Mutating a minibinder against a Silvimonas universal stress protein

A phenylalanine on a helix of the target, a universal stress protein from Silvimonas, sits among hydrophobic side chains of a 77-residue minibinder. Every structure and outcome described here is computed, and none has been measured.

Target sequence: MTTLLIPVDGSPHSLRAIERALAFKQQDQWTDLVILSVAPLLLGRTRGFFTTAQLNLLYERQTQEMQREAKAMLDKAGQPFNAMVVPGNTVDTILNVAADVGAAQIYMGTRGHGAAASLLLGSVANRVASLSDVPVTLVN

Starting binder: DEAEEELDDALEEFEEFREELGGDEIIEFLERIKKAAEKALYNYEDDDEDDEEDEEFVAAIRLFIAAVNIKIEEAKR

Predicted complex (target, then binder):
Amino acid sequence: MTTLLIPVDGSPHSLRAIERALAFKQQDQWTDLVILSVAPLLLGRTRGFFTTAQLNLLYERQTQEMQREAKAMLDKAGQPFNAMVVPGNTVDTILNVAADVGAAQIYMGTRGHGAAASLLLGSVANRVASLSDVPVTLVN
Amino acid sequence: DEAEEELDDALEEFEEFREELGGDEIIEFLERIKKAAEKALYNYEDDDEDDEEDEEFVAAIRLFIAAVNIKIEEAKR
């Protein structure tokens, strides 16, 4: 049994990571799939600007936007998966969840929403690849 | 740095005038806060230098803009 972890944020690169995983399923390269979205943290000094109801709606919308297309792709392919949404620092959370779910490998996009458009590799992808205890496949 | 100061200035201005605002004035202030955050985001994204702290701050600014939009939606209803 080999668990594949795919961080998804709704960006084109993260969706291509889903496509790559589906292609390799036919080759028995992995058996269980976890998709993970890391909810960014509000700037600490701005939290009191919003009501609890506003923050709950924000989280609901962010979760939906980050995972909606990835879930649709997996549902269309008939591929079972587990979905996780965890607030926190992106790199630390990806690495911690990989350990917690026993991921054998990570597929991730080379860039996400936060990366500068001129870069070939975003800093999150670079840090995860550098710090991971398991193989990391970077998908363009 | 400069982008963070612009956002901080907008938030400070809102807190100073918050108790004097009516419904339409609240929306106008929220739109100004949103524009200040969008300017800060644009300045960071237009910078050729990129590091891990900048990417985390960009994500935080994007989340803040989304939260301000929710607040504007509520004020309009």

That phenylalanine is the target's Phe49, and all three binder helices reach it. The binder's third helix supplies most of the other contacts, running from the target's Arg127 past Pro40 and Phe50 to Arg61. Each trial mutates the running best, initially the starting binder, and is compared with it.

Trial 1. E55L+F64W makes the modelled interaction much weaker. In the binder's third helix, Glu55 hydrogen bonds to the target's Ser123, and Phe64 lies against its Thr46 and Phe50. The variant cannot be placed reliably on the target. Leucine's lack of polar groups or tryptophan's bulk could be responsible, and both mutations are dropped.

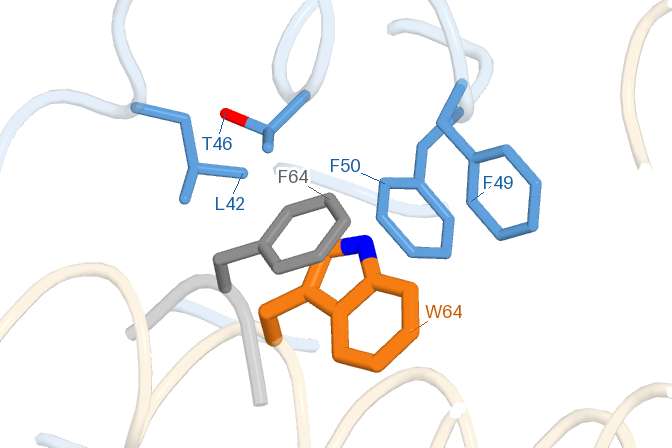
F64W beside the target's Thr46, Phe49 and Phe50, with the old side chain gray, the new one orange and target residues blue. Each close-up shows one of several predicted models, with close polar atoms joined by dashes; only those that persist from model to model count as bonds in the text.

Trial 2. With D46E, the modelled interaction is essentially unchanged. Neither aspartate nor the longer glutamate makes lasting contact with the target from this binder loop, and Asp46 stays.

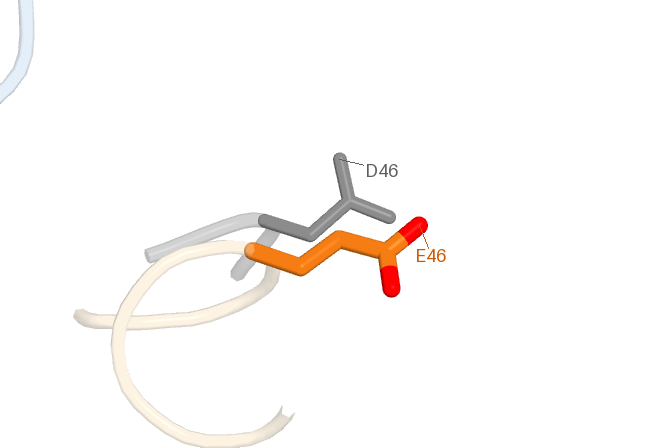
D46E, with no target residue near enough to draw.

Trial 3. D50L+A60M strengthens the modelled interaction. In the binder's loop, Asp50 rests on the target's Leu119, whereas Leu50 only grazes its Ser123. In the third helix, Met60 keeps alanine's contact with the target's Leu43. A longer nonpolar side chain plausibly suits that leucine-rich stretch, but neither mutation can be credited alone. Both enter the running best.

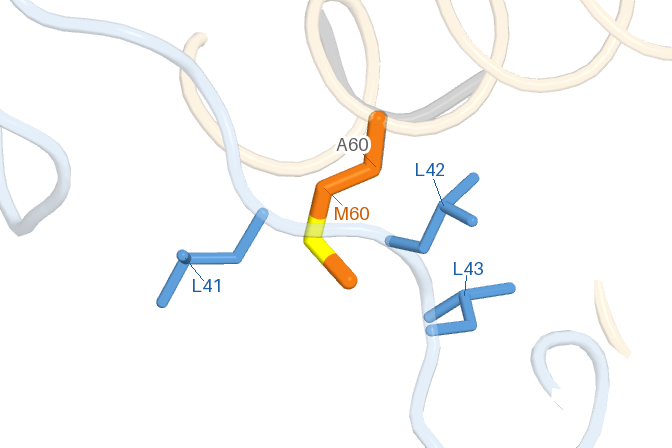
A60M beside the target's Leu41, Leu42 and Leu43.

Trial 4. A67V leaves the modelled interaction far weaker. The binder's Ala67, in the third helix, fits against the target's Phe50 and Leu58, and with valine no convincing complex forms. The gap seems too tight for a branched side chain, so alanine stays.

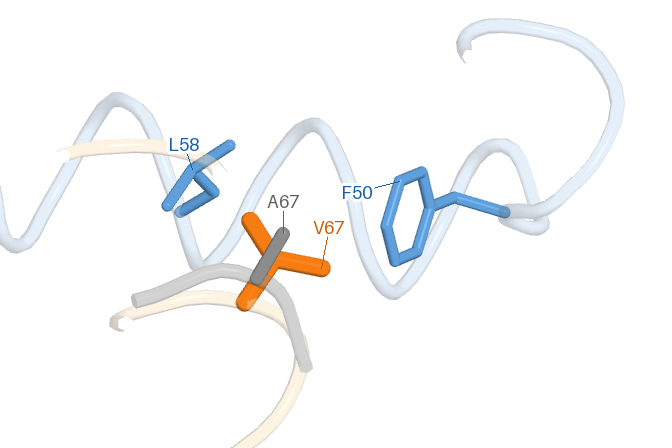
A67V, overlaid on the earlier design's pose, beside the target's Phe50 and Leu58.

Trial 5. E56D weakens the modelled interaction sharply and is discarded. Glu56, early in the binder's third helix, hydrogen bonds to the target's Asn89; aspartate bonds to its Thr90 instead. The binder's Met60 also loses the target's Leu43, and its Ile70 loses Gln54 and Leu58. The shorter side chain may pull the helix out of position, though the contacts do not fully explain so large a loss.

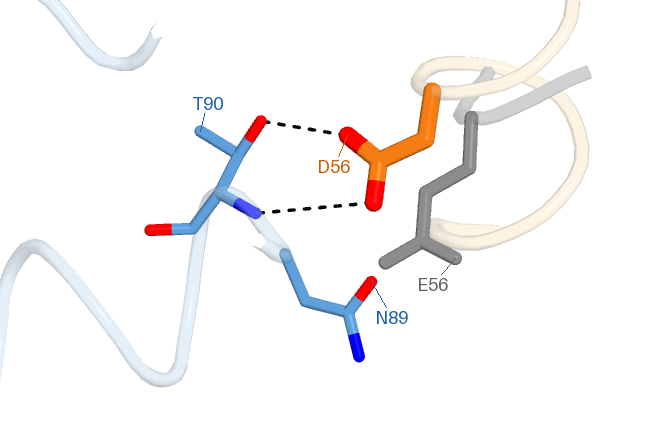
E56D beside the target's Asn89 and Thr90.

Trial 6. Under F14N+D51R, the modelled interaction becomes much weaker. Asn14, in the binder's first helix, still touches the target's Phe49 but lacks the original aromatic ring. In the loop, Arg51 loses aspartate's faint contact with the target's Ser123. Poorer hydrophobic packing or the reversed charge could be the cause, and neither mutation is kept.

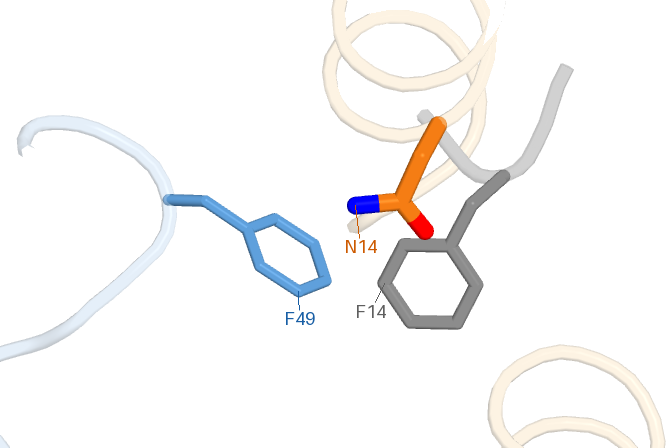
F14N beside the target's Phe49.

Trial 7. I33Y+L63T gives a weaker modelled interaction and is set aside. In the binder's second helix, Tyr33 loses isoleucine's light contact with the target's Phe49. In the third, Leu63 spans the target's Pro40, Leu42, Leu58, Tyr59 and Gln62, while Thr63 keeps only Leu42 and a hydrogen bond to Gln62. Threonine probably underfills this pocket, although either mutation may contribute.

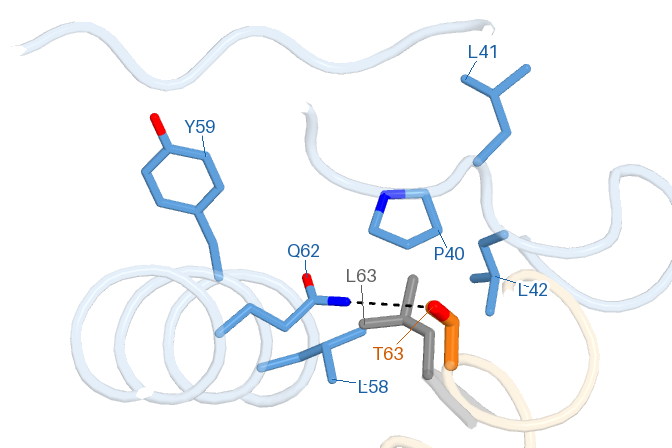
L63T among the target's Pro40, Leu42, Leu58, Tyr59 and Gln62.

Trial 8. E52K weakens the modelled interaction. At the start of the binder's third helix, Glu52 forms a salt bridge with the target's Arg127, hydrogen bonds to its Asn89 and Ser123, and touches Val91. Lysine retains only a glancing contact with Arg127, whose positive charge presumably repels it. Glu52 stays.

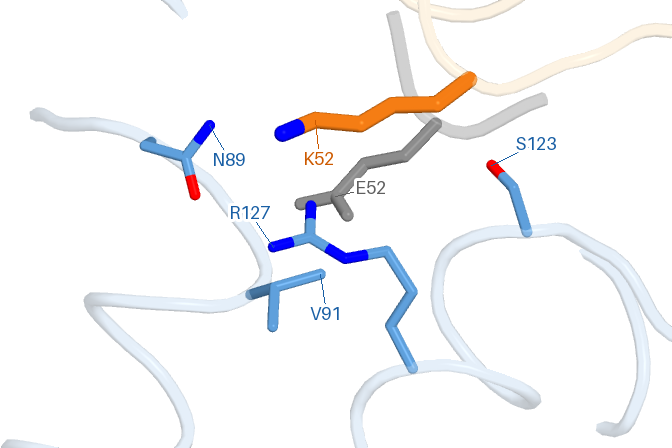
E52K near the target's Asn89, Val91, Ser123 and Arg127.

Trial 9. After E73R, the modelled interaction is far weaker. Glu73, late in the binder's third helix, forms a salt bridge with the target's Arg61. Arginine would put like charges together there, which may be why the variant finds no dependable position. It is dropped.

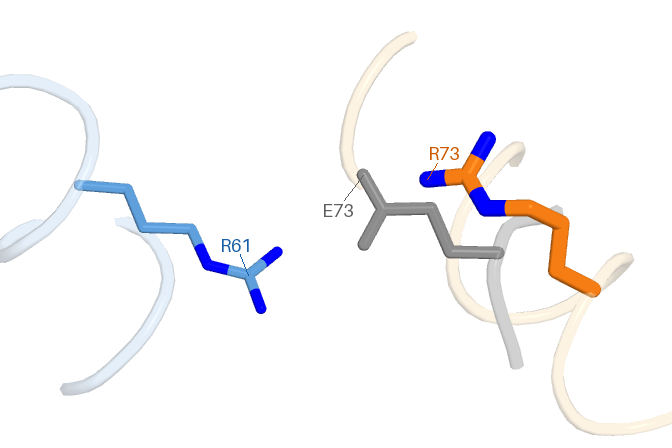
E73R beside the target's Arg61.

Trial 10. L63Y leaves the modelled interaction about the same. Like leucine, the binder's Tyr63 contacts the target's Pro40, Leu42, Leu58 and Gln62, though it misses Tyr59. The pocket appears to accept an aromatic ring, but the running best keeps leucine.

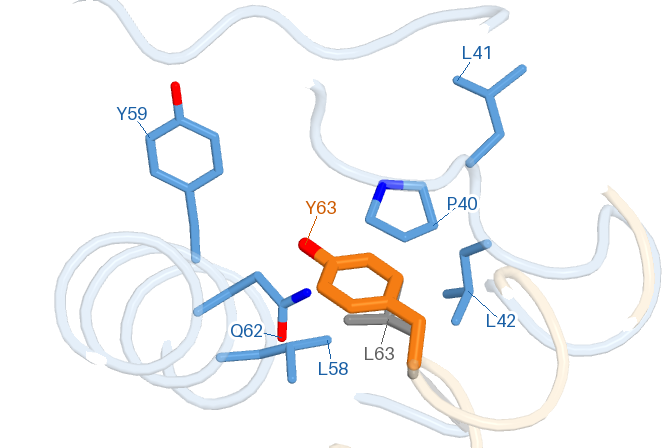
L63Y among the target's Pro40, Leu42, Leu58, Tyr59 and Gln62.

Trial 11. E73I makes the modelled interaction much weaker. The binder loses its salt bridge to the target's Arg61, and its placement again becomes uncertain. Since a neutral side chain does this too, repulsion cannot be the whole explanation for trial 9. The acidic group itself seems to matter, and Glu73 is retained.

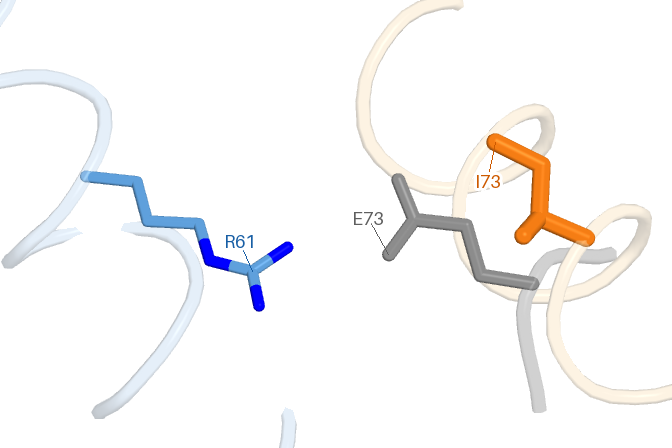
E73I beside the target's Arg61.

Trial 12. E52P has no clear effect on the modelled interaction and is not adopted. The binder's Pro52 gives up glutamate's salt bridge and hydrogen bonds but rests against the target's Ser123 and Arg127. Proline is often tolerated at the start of a helix. Read with trial 8, this suggests that the salt bridge is replaceable but a positive charge is unwelcome.

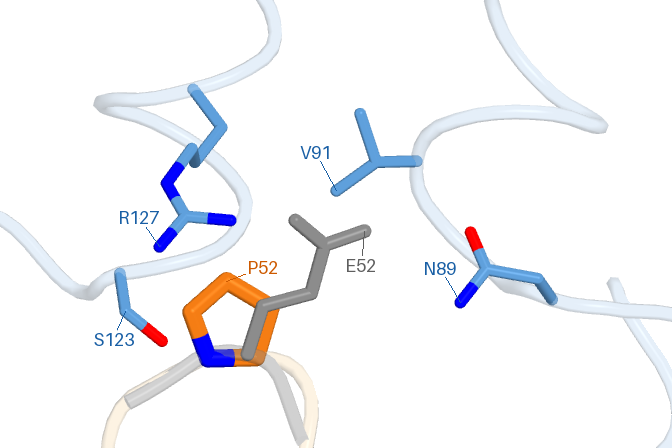
E52P near the target's Asn89, Val91, Ser123 and Arg127.

Trial 13. With A67R, the modelled interaction weakens greatly. No credible complex emerges once the binder's small alanine, facing the target's Phe50 and Leu58, becomes long and charged. As with valine, crowding is a likely cause, and the mutation is discarded.

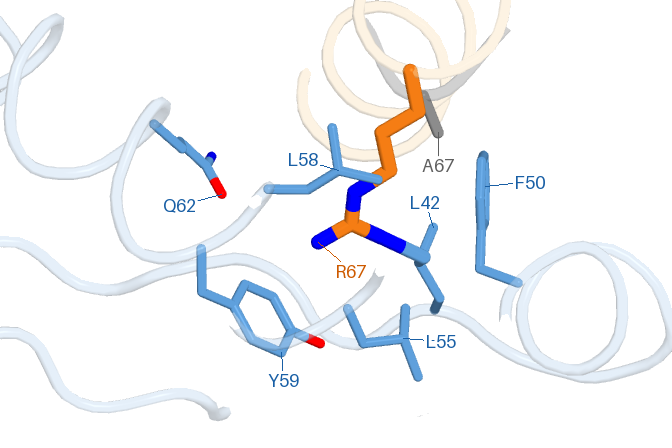
A67R among the target's Leu42, Phe50, Leu58 and Gln62.

Trial 14. E49N+E55R produces little change in the modelled interaction. In the binder's loop, Asn49 loses glutamate's marginal contact with the target's Leu120. The binder's Arg55 trades a hydrogen bond to the target's Ser123 for packing against its Val124. That bond therefore looks dispensable, at least in this pairing. Neither mutation is carried forward.

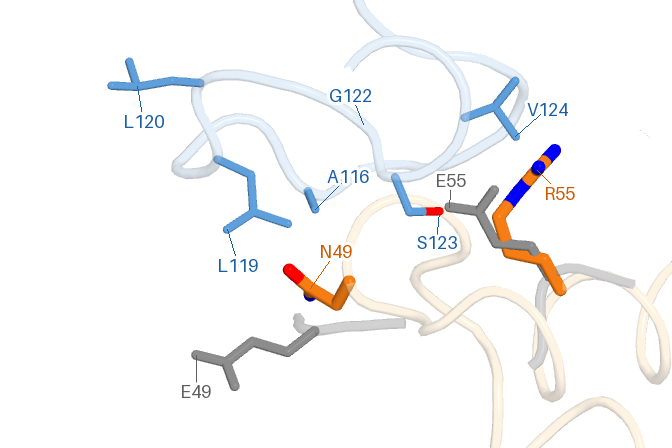
E49N+E55R near the target's Leu120, Gly122, Ser123 and Val124.

Trial 15. A67G makes the modelled interaction stronger. The binder's Gly67 only brushes the target's Phe50 and Leu58, where alanine packs against them. Elsewhere, the binder's Leu11 gains the target's Arg45, its Met60 moves from Leu43 to Leu42, and its Glu56 switches from Asn89 to Thr90. Glycine usually destabilizes a helix, but removing the methyl group may let this one settle better, consistent with the valine and arginine results. Gly67 joins the running best.

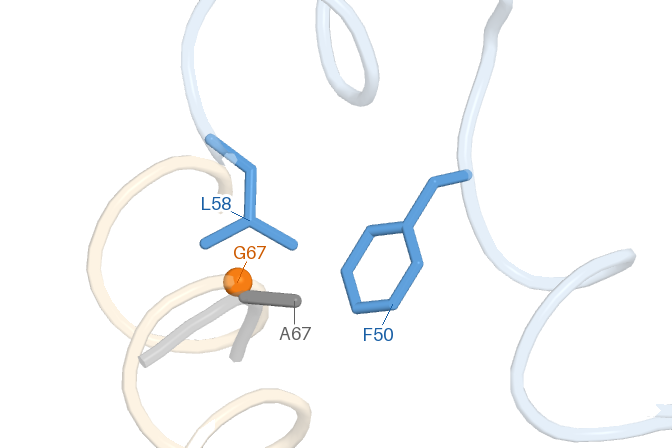
A67G beside the target's Phe50 and Leu58.

Trial 16. E12M leaves the modelled interaction roughly level. In the binder's first helix, methionine lies against the target's Arg45, which glutamate scarcely reaches. The extra contact brings no evident benefit, so Glu12 stays.

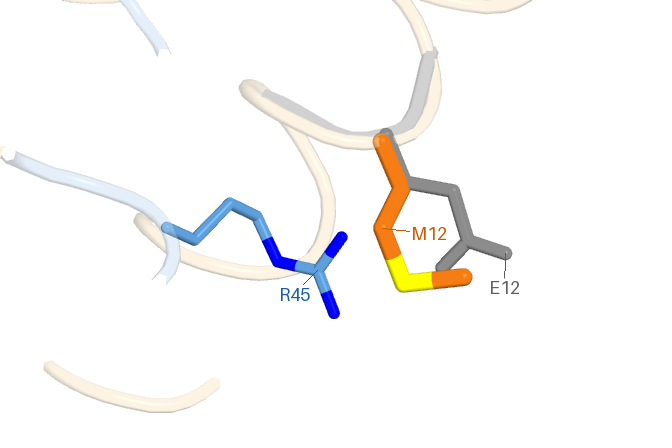
E12M beside the target's Arg45.

Trial 17. L63Y, now alongside Gly67, strengthens the modelled interaction and is kept. As in trial 10, the binder's Tyr63 contacts the target's Pro40, Leu42, Leu58 and Gln62 and loses leucine's contact with Tyr59, so its own contacts do not explain the gain. Gly67 lies one helical turn away and may give the ring room to sit better. A neutral mutation can become useful once its neighbor changes.

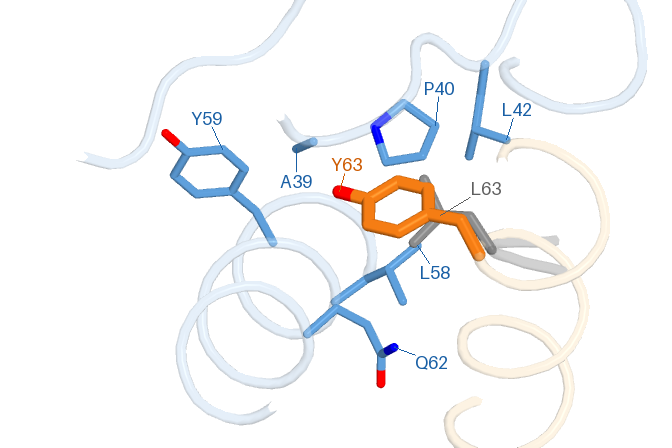
L63Y among the target's Ala39, Pro40, Leu42, Leu58 and Gln62.

Trial 18. With I33T, the modelled interaction gets weaker. The binder's Ile33 packs against the target's Phe49, while the smaller, polar threonine hardly reaches it. The ring probably loses some hydrophobic cover, and isoleucine stays.

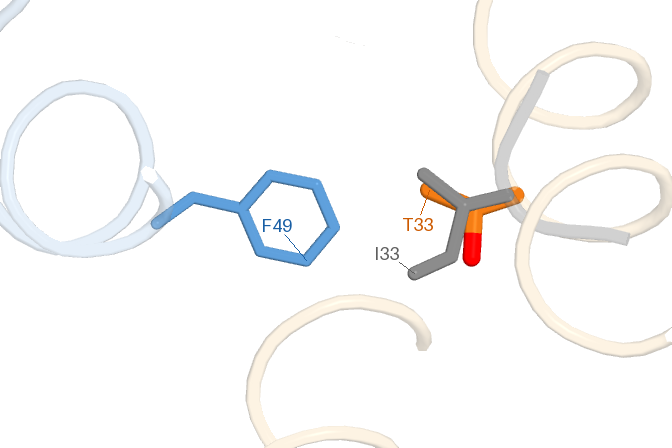
I33T beside the target's Phe49.

The best design overall comes from trial 17 and carries D50L+A60M+L63Y+A67G. Its modelled interaction is far stronger than the starting binder's, and its interface is predicted with confidence.

Final binder: DEAEEELDDALEEFEEFREELGGDEIIEFLERIKKAAEKALYNYEDDDELDEEDEEFVAMIRYFIAGVNIKIEEAKR

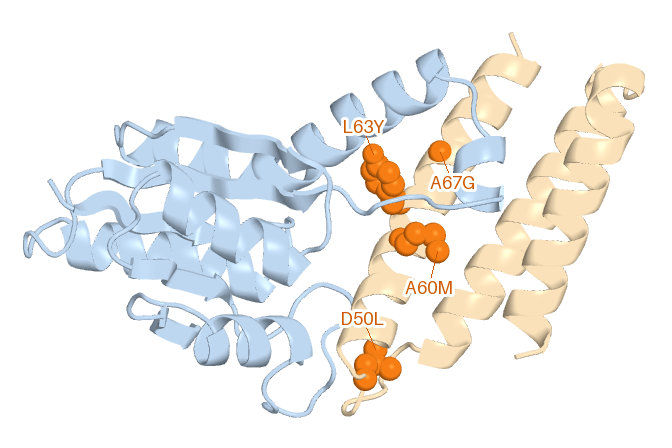
The final complex, with the target pale blue, the binder pale orange and side chains that differ from the start as orange spheres.

For this target, the predictions favor a hydrophobic center with acidic residues at its edges. The binder's Leu11, Phe14, Leu30, Ile33 and Phe64 surround the target's Phe49, and its Ile70 and Lys71 cover the stretch from Gln54 to Arg61. Binder position 67, facing the target's Phe50 and Leu58, does best as glycine. With that in place, tyrosine is preferred at 63, against the target's Pro40 and Leu42. The binder's Met60 and Leu50 are supported only as a pair.

At the edges, the predictions favor the binder's Glu73 opposite the target's Arg61, the full length of its Glu56 near Asn89 and Thr90, and glutamate or proline at 52 beside Arg127. They argue against side chains larger than alanine at binder position 67, a small polar residue at 33, a positive charge at 52, and loss of the acid at 73.